# Side-chain changes in a nanobody against ribonuclease P protein

The target was the ribonuclease P protein component from Peptostreptococcaceae.

Target sequence: MDFEMLKKDKEFKYLYSRGKSFANKKLVMYYTYTKSDVPKIGISVSKKVGKAITRNYLRRIIKENLRNRQDLKKNINMIIIVRVGADDLDYRSMGKSLSHLFNKCKLTVNNKGDE

Starting nanobody, numbered sequentially along the chain: QVQLQESGGGLVQPGGSLRLSCAASGFTQIILRSSWVRQAPGKGLEVVSDIRWDGRVIYYADSVRGRFTISRDNAKNTLYLQMNSLKPEDTAVYYCAKNVRESGGFVDWYRGPGTQVTVSS

Predicted complex (target, then binder):
Amino acid sequence: MDFEMLKKDKEFKYLYSRGKSFANKKLVMYYTYTKSDVPKIGISVSKKVGKAITRNYLRRIIKENLRNRQDLKKNINMIIIVRVGADDLDYRSMGKSLSHLFNKCKLTVNNKGDE
Amino acid sequence: QVQLQESGGGLVQPGGSLRLSCAASGFTQIILRSSWVRQAPGKGLEVVSDIRWDGRVIYYADSVRGRFTISRDNAKNTLYLQMNSLKPEDTAVYYCAKNVRESGGFVDWYRGPGTQVTVSS
């Protein structure tokens, strides 16, 4: 899906203080509904998760998973936080962990597809 | 100076209970979440539970759900973990962690030295 990166400190502050949140074993998500049709996505990976190469890889596979799906609501802003102990995720297992978050939070649209 | 100090660990028989406490001081950052994290011998870190800044519990690991309860007392700046129906597989070092907002939307975390919990007959 098309999305923008969340960049402004004010937008992060809003999501952390006023957003809804959900967590699984690997990830924490903060999210809010918006009046926009372009999602804004923030990604946080703590220095304690691993070295810069590992952190950049985890950020990249989150972005790639989000780009490669078309079943998410467009009127949302979210932050995805990678938890301690999640440095073993790859593209497929990240996709499963993200899908778990989105399904539990009802952030998917009904496409009658195989999703 | 940031300090986190766990207490309440010890040796307990299977089926027993323990209550862990964590005193926090010296934080100037906004604390977004407080967590209990454990490390069993020879294993990696496992998040046990999370509680938000507003008191909402947002996570329990499947292995502890229904047996452990996270709570806090904001007036005492103290985090708790009530552990009931303890099993040998709960044997671990338990860490108190604070997940804080850093600049640029980055979230980092701080943990204490941990407290040992041993469940053995």
């Amino acid at each position: 899906m098309d999305f923008e990166m969340l960049k402004k400190d004010k937008e992060f502050k809003y999501l952390y203080s006023r957003g809804k949140s959900f967590a699984n074993k690997k990830l924490v998500m903060y999210y809010t509904y918006t009046k926009s049709d372009v999602p804004k996505i923030g990604i946080s990976v703590s220095k304690k998760v691993g070295k810069a190469i590992t952190r950049n890889y985890l950020r990249r596979i989150i972005k790639e998973n989000l780009r490669n799906r078309q079943d998410l609501k467009k009127n949302i802003n979210m932050i995805i936080i990678v938890r301690v102990g999640a440095d073993d995720l790859d593209y497929r297992s990240m996709g499963k962990s993200l899908s778990h978050l989105f399904n539990k939070c009802k952030l998917t649209v009904n496409n009658k597809g195989d999703e | 100076q940031v300090q986190l100090q766990e207490s309440g660990g010890g040796l307990v028989q299977p089926g027993g209970s323990l209550r862990l406490s964590c005193a926090a001081s010296g934080f100037t950052q906004i604390i977004l979440r407080s967590s209990w994290v454990r490390q069993a011998p020879g294993k990696g870190l496992e998040v046990v539970s999370d509680i938000r800044w507003d008191g909402r519990v947002i996570y329990y690991a499947d292995s502890v759900r229904g047996r452990f309860t996270i709570s806090r007392d904001n007036a005492k700046n103290t985090l708790y973990l009530q552990m009931n129906s303890l099993k040998p597989e709960d044997t671990a070092v338990y860490y108190c962690a604070k997940n804080v907002r850093e600049s640029g939307g980055f979230v980092d975390w701080y943990r204490g030295p941990g407290t040992q919990v041993t469940v053995s007959s």

Every structure and binding effect described here was predicted by computation, and none was measured.

## From the target's Y16 helix to R83

The first design carried R33Y+R101Y. In the starting binder, R33 of CDR1 rested against target V28, while R101 of CDR3 formed a salt bridge with target D9 and lay along K13 and Y16. Under these changes, the interface was predicted to become far stronger.

Y33 reached target Y30 as well as V28. Y101 hydrogen-bonded to target D9 and nestled among D9, F12, K13 and Y16, and the backbone of binder G104 also bonded to D9. Aromatic rings probably covered these partly nonpolar surfaces better than flexible, charged arginines, though neither change was tested alone. This design became the template, the best so far and the basis for further changes.

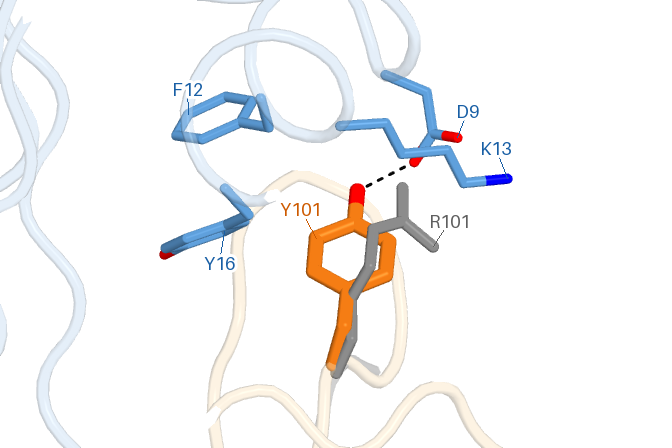
R101Y beside target D9, F12, K13 and Y16, with the old side chain gray, the new one orange and target residues blue. The close-ups each come from a single predicted structure, whose polar contacts are dashed; the description keeps to bonds found in a majority of the models.

R52N+Y59R altered CDR2, where R52 had hydrogen-bonded to target S21 and the G19 backbone, and Y59 had covered target A23, N24 and K25. The variant showed greatly reduced predicted binding and was dropped. N52 kept only the S21 bond, while R59 touched N24 and sat near target R83. Shorter reach and repulsion between positive charges may both have contributed.

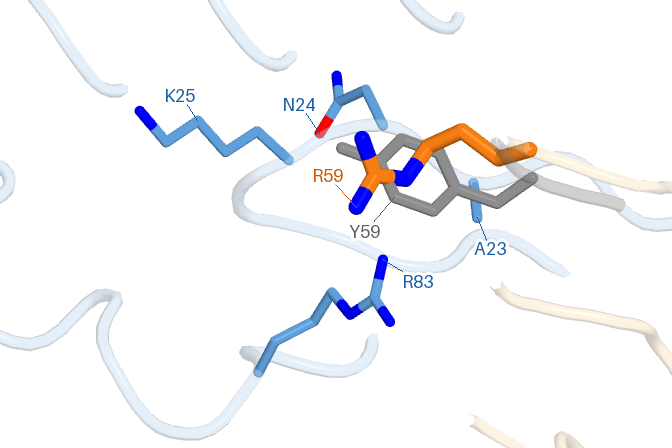
Y59R with target A23, N24, K25 and R83.

Next came D50L+V107I. Binder D50 had formed a salt bridge with target R83, and V107 had touched target Y16, S44 and I81, bonding to S44 through its backbone. The computed outcome was a strongly destabilized complex, so the template stood. L50 and binder Y59 lay against R83 without offsetting its charge, and I107 merely touched S44. The lost salt bridge was a likely cause, though the bulkier isoleucine may also have fitted poorly.

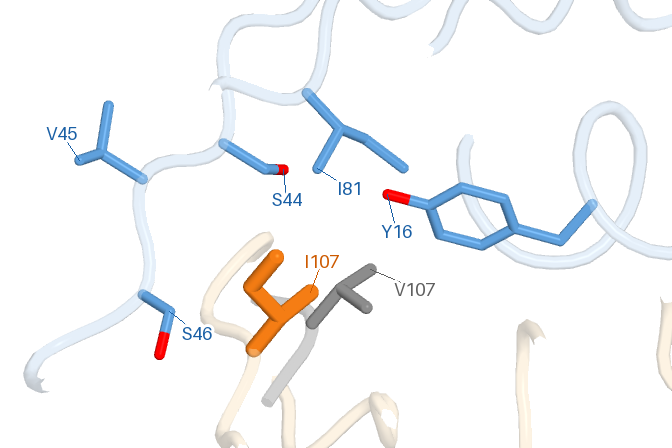
V107I with target Y16, S44, V45, S46 and I81.

Y33I+Y101N replaced the tyrosine on target V28 and Y30 and the one spanning target D9, F12, K13 and Y16. Put simply, this binder was expected to stick less tightly, and both tyrosines stayed. I33 retained both partners, whereas N101 reached only Y16, suggesting that the loss came mainly from uncovering the target helix.

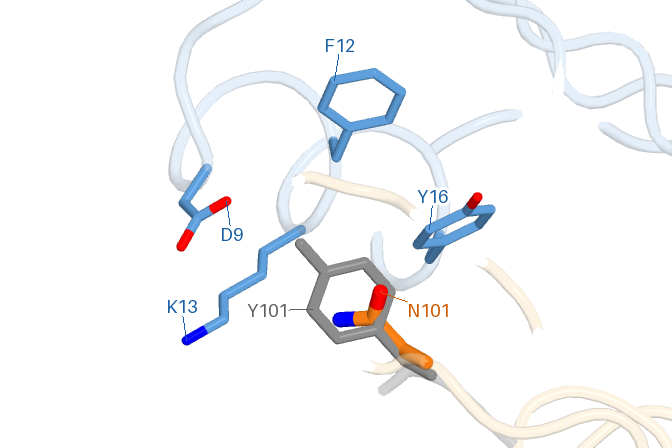
Y101N with target D9, F12, K13 and Y16.

## The middle of CDR3 and the neighbouring loops

In Y59H+G105A, the old tyrosine had lain over target A23, N24 and K25, and the glycine backbone had bonded to target Y16. The substitutions were about neutral for predicted affinity and were not kept. H59 lost K25, while A105 touched target F12 and switched its backbone bond to S44. Binder I58 and V107 picked up target A23 and S46, respectively, so gains and losses perhaps balanced.

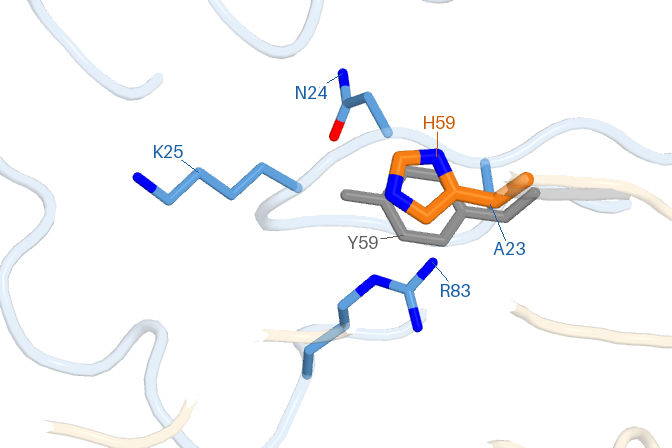
Y59H with target A23, N24, K25 and R83.

S103P+F106G changed a serine that had grazed target D9 and a phenylalanine that, in this template, had leaned on target K47. According to the structural model, the pair increased binding, and it entered the template. P103 and G106 only brushed target D9 and S44, respectively, but binder I58 gained target F22 and A23. The local contacts did not explain the improvement; shedding a bulky ring may have let the binder settle differently.

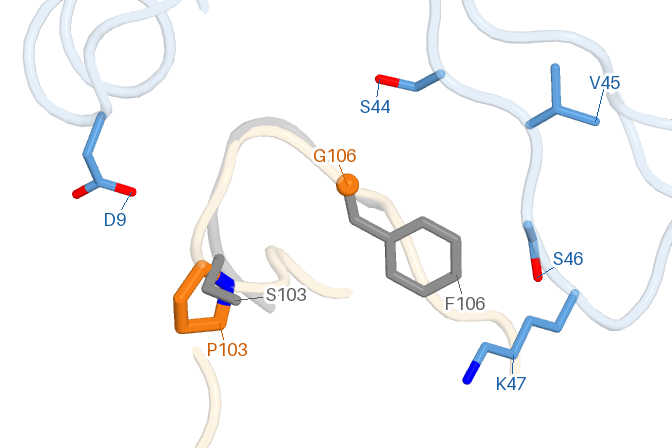
S103P+F106G with target D9, S44, V45, S46 and K47.

D50Q+Y59H replaced the aspartate paired with target R83 and the tyrosine over target A23, N24 and K25. With these changes, the modelled interface became far weaker, and the design was set aside. It could not be placed reliably on the target, leaving its contacts unknown. Since Y59H had been tolerated earlier, the missing negative charge was the likelier cause.

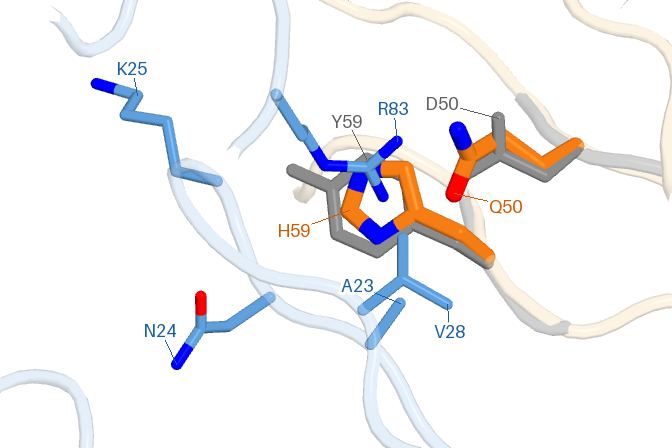
D50Q+Y59H laid onto the template's pose, with target A23, N24, K25, V28 and R83.

Before L32I+G105F, binder L32 had touched target Y16, and the G105 backbone had bonded to target S44. The variant showed essentially unchanged predicted binding and was not adopted. I32 added a contact and backbone bond with target Y30, F105 added target K7, K8 and F12, and binder I30 met target K13. However, binder Y33 lost target Y30 and G104 lost its bond to target D9, possibly cancelling those gains.

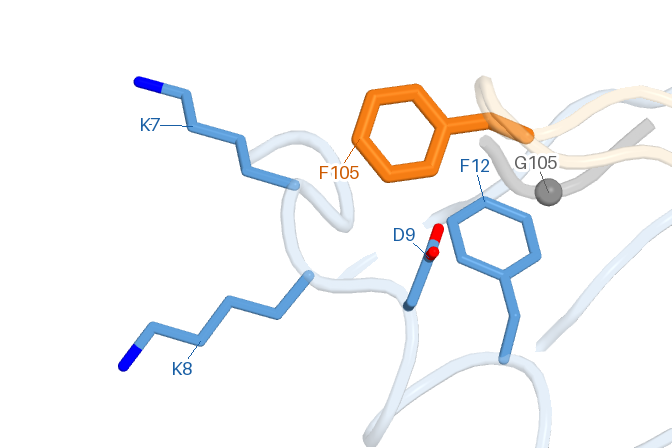
G105F with target K7, K8, D9 and F12.

E102L changed a CDR3 glutamate that had no lasting contact with the target. The predicted outcome was a complex of similar stability, and E102 stayed. Leucine found no partner either, which probably explained the indifference to charge here. Elsewhere, binder L32 gained a backbone bond to target Y30, while I58 left target F22 and A23.

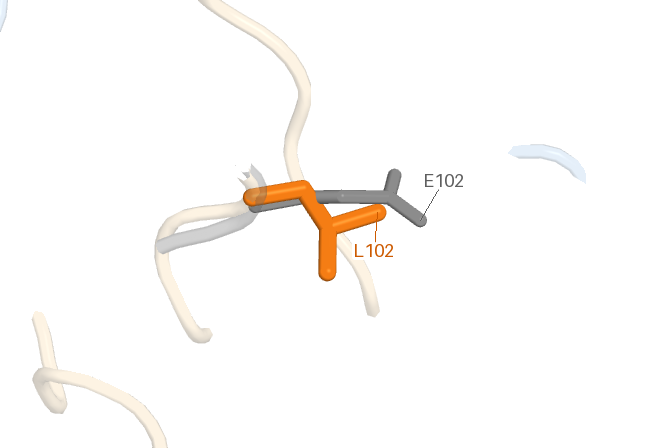
E102L, with no target residue near enough to draw.

## CDR2 and the target's sheet

W53P replaced a tryptophan that had hydrogen-bonded to the backbone of target Y16 and rested on S17. In plain terms, the binder was predicted to hold on more tightly, and it became the template.

P53 itself made no steady contact. Around it, however, binder I30 met target K13, the L32 backbone bonded to target Y30, and binder R52 settled against that same ring. Removing the large indole, or restricting the loop with proline, may have helped these neighbours fit. A residue's own contacts were thus an incomplete guide to its value.

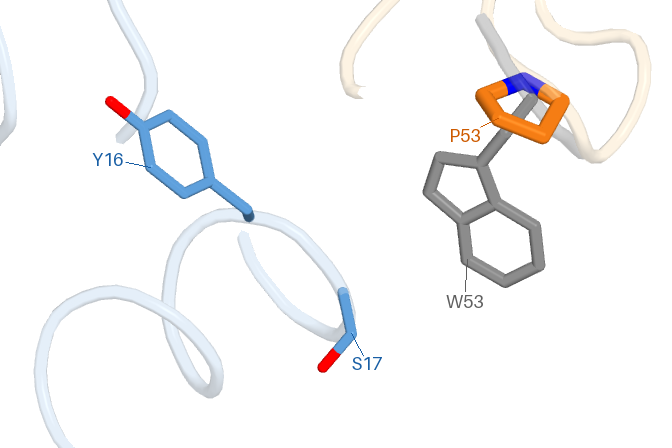
W53P with target Y16 and S17.

D50N+Y101L altered both the partner of target R83 and the ring lying among target D9, F12, K13 and Y16. The substitutions sharply reduced predicted affinity and were rejected. No dependable binding geometry emerged. Asparagine resembles aspartate in shape but lacks its charge, and leucine lacks tyrosine's ring and hydroxyl, so both sites may have suffered.

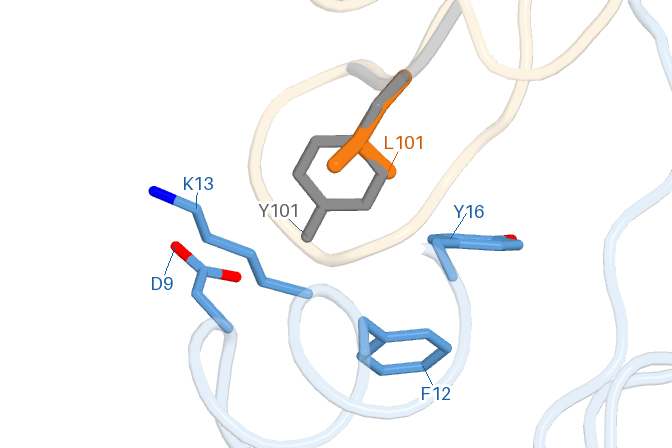
Y101L with target D9, F12, K13 and Y16.

Y33F+Y59F removed the hydroxyls from two rings, one on target V28 and Y30, the other on target A23 and N24. In the model, binding was largely unaffected, and the template remained. Both phenylalanines kept those contacts, and F59 also reached target K25. Neither hydroxyl appeared important.

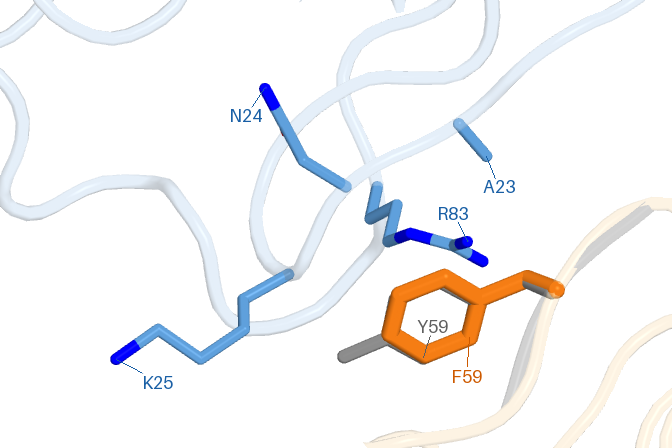
Y59F with target A23, N24, K25 and R83.

R52K exchanged an arginine that had bonded to target S21 and the backbones of Y16 and G19, while lying against S21 and Y30. Under this change, the computed interface became weaker, so arginine stayed. K52 held only the S21 bond; binder Y33 also lost target Y30, and I58 lost target F22 and A23. Because the charge was preserved, arginine's broad, flat guanidinium group, able to donate hydrogen bonds in several directions, was probably what mattered.

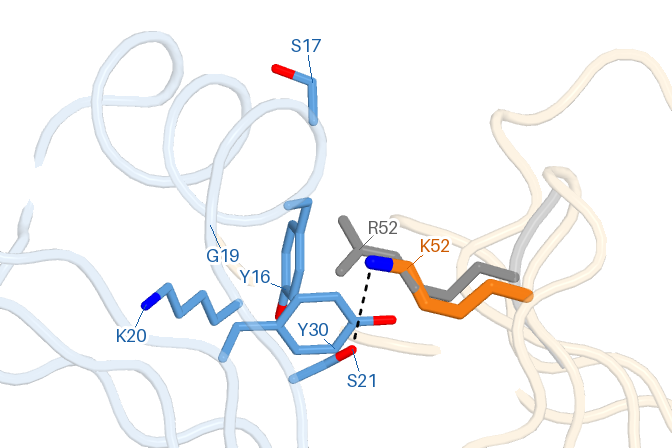
R52K with target Y16, S17, G19, K20, S21 and Y30.

Y33F+Y59A returned to the tyrosines on target V28 and Y30 and on target A23 and N24. This variant showed about the same modelled binding and was not carried forward. F33 preserved its contacts, while A59 scarcely reached A23. The ring at binder position 59 therefore seemed to contribute little, despite sitting in the interface.

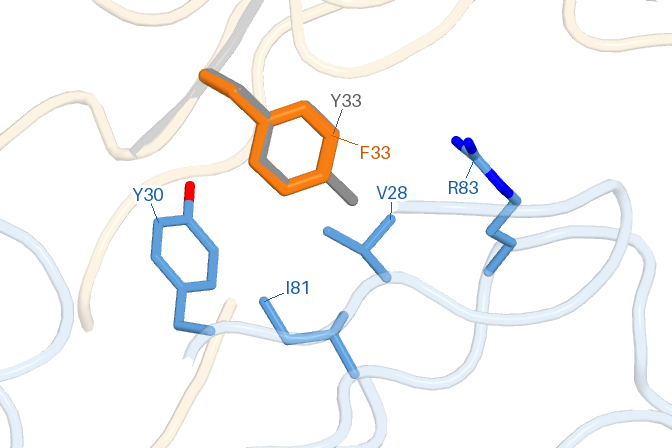
Y33F with target V28, Y30, I81 and R83.

## Along CDR3, from target D9 to K48

In G104R+D108E, the glycine backbone had bonded to target D9, and the aspartate had only skimmed target S46. The computed outcome left the complex about as stable as before, and neither change was retained. R104 kept the backbone bond, and E108 formed a salt bridge with target K48. Such a pair may barely repay the cost of shedding water and ordering flexible side chains.

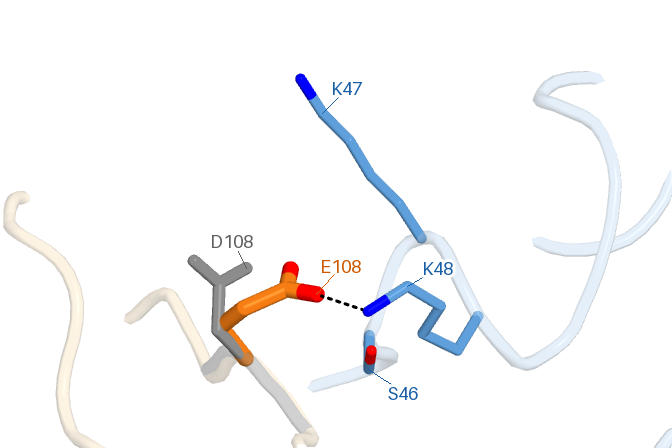
D108E with target S46, K47 and K48.

P103S restored serine where proline had lightly touched target D9. Simply put, the binder was expected to stick much as before, and the template kept proline. Serine made the same glancing contact. This suggested that F106G had supplied most of the earlier gain from S103P+F106G.

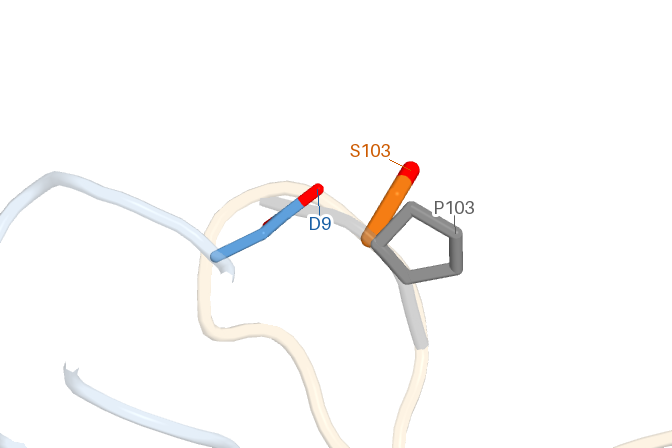
P103S with target D9.

Y33F+Y101L changed the ring on target V28 and Y30 and the ring on target D9, F12, K13 and Y16. The substitutions lowered predicted affinity and were discarded. F33 held its partners, but L101 lost D9 and F12. Binder G105 and V107 shifted their contacts toward target Y16, while I30 lost target K13 and R52 lost target Y30.

Because Y33F had been tolerated in other pairs, leucine was the probable cause. The drop was milder than with D50N+Y101L, again implicating the charge at binder position 50 in that design.

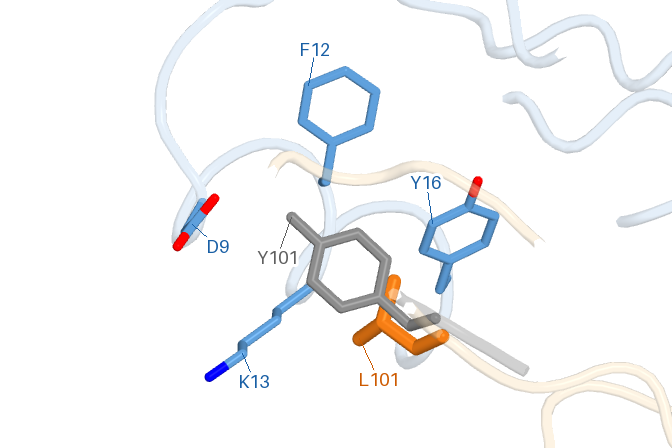
Y101L beside target D9, F12, K13 and Y16.

Y59H+V107T replaced the tyrosine on target A23 and N24 and the valine against target S44 and S46. According to the model, binding stayed about level, and the template was unchanged. H59 added a hydrogen bond to the A23 backbone, and T107 bonded to S44, while binder G105 lost its own bond there. Threonine, similar in size to valine, apparently traded one interaction for another.

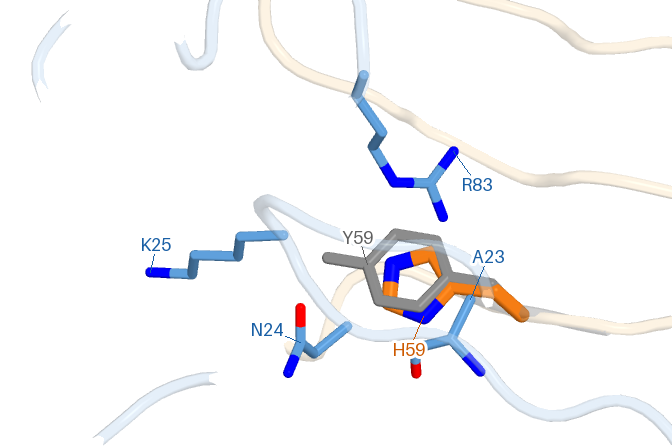
Y59H beside target A23, N24, K25 and R83.

In I58W+W109L, the isoleucine had lain along target S21, F22 and A23. The tryptophan had pressed against target K48 and V84, with a backbone bond to K48. Under these changes, the interface was predicted to weaken, and the pair was not kept.

W58 bonded to S21 and spread onto target V28 and Y30, while L109 kept its neighbours but lost the backbone bond. Despite some new contacts elsewhere, binder L32 and Y33 lost their hold on target Y30, and I30 left target K13. W58 may have crowded CDR1, but its effect could not be separated from that of W109L.

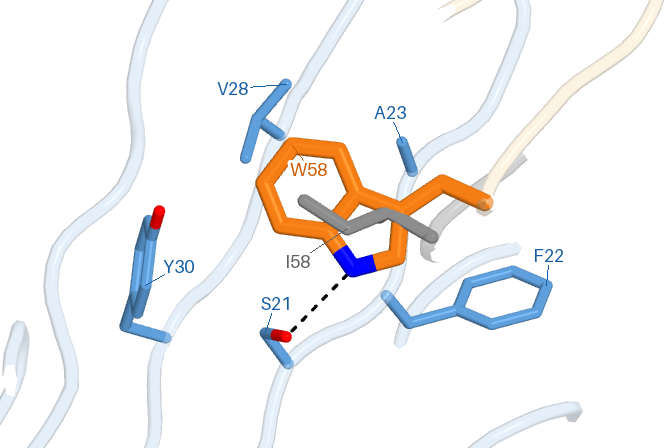
I58W with target S21, F22, A23, V28 and Y30.

## The whole interface

The best design combined R33Y+W53P+R101Y+S103P+F106G and was predicted, with a confidently modelled interface, to bind far better than the start.

Final sequence: QVQLQESGGGLVQPGGSLRLSCAASGFTQIILYSSWVRQAPGKGLEVVSDIRPDGRVIYYADSVRGRFTISRDNAKNTLYLQMNSLKPEDTAVYYCAKNVYEPGGGVDWYRGPGTQVTVSS

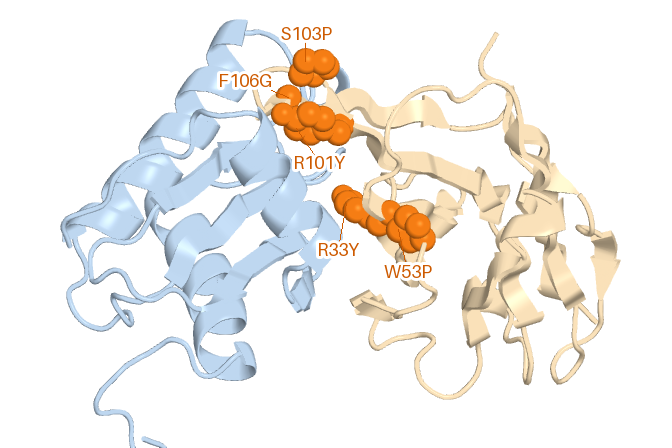
The final complex, with the target pale blue, the binder pale orange and side chains that differ from the start as orange spheres.

The predictions favored three main anchors on the binder: tyrosine at 101 to cover the target helix and bond to D9, aspartate at 50 to pair with target R83, and arginine at 52 to bond to target S21 and nearby backbone. Only position 52 was tested alone; the others were inferred from overlapping pairs. An aromatic residue at 33 suited target V28 and Y30, and I58 and W109 were best left in place together.

The models also preferred proline at 53 and probably glycine at 106 over large rings. Binder positions 59, 102 to 105 and 108 tolerated changes, and 107 accepted valine or threonine. The predictions argued against neutralizing position 50, shortening 52 even to lysine, or removing the ring at 101, and, less certainly, against placing a positive charge near target R83.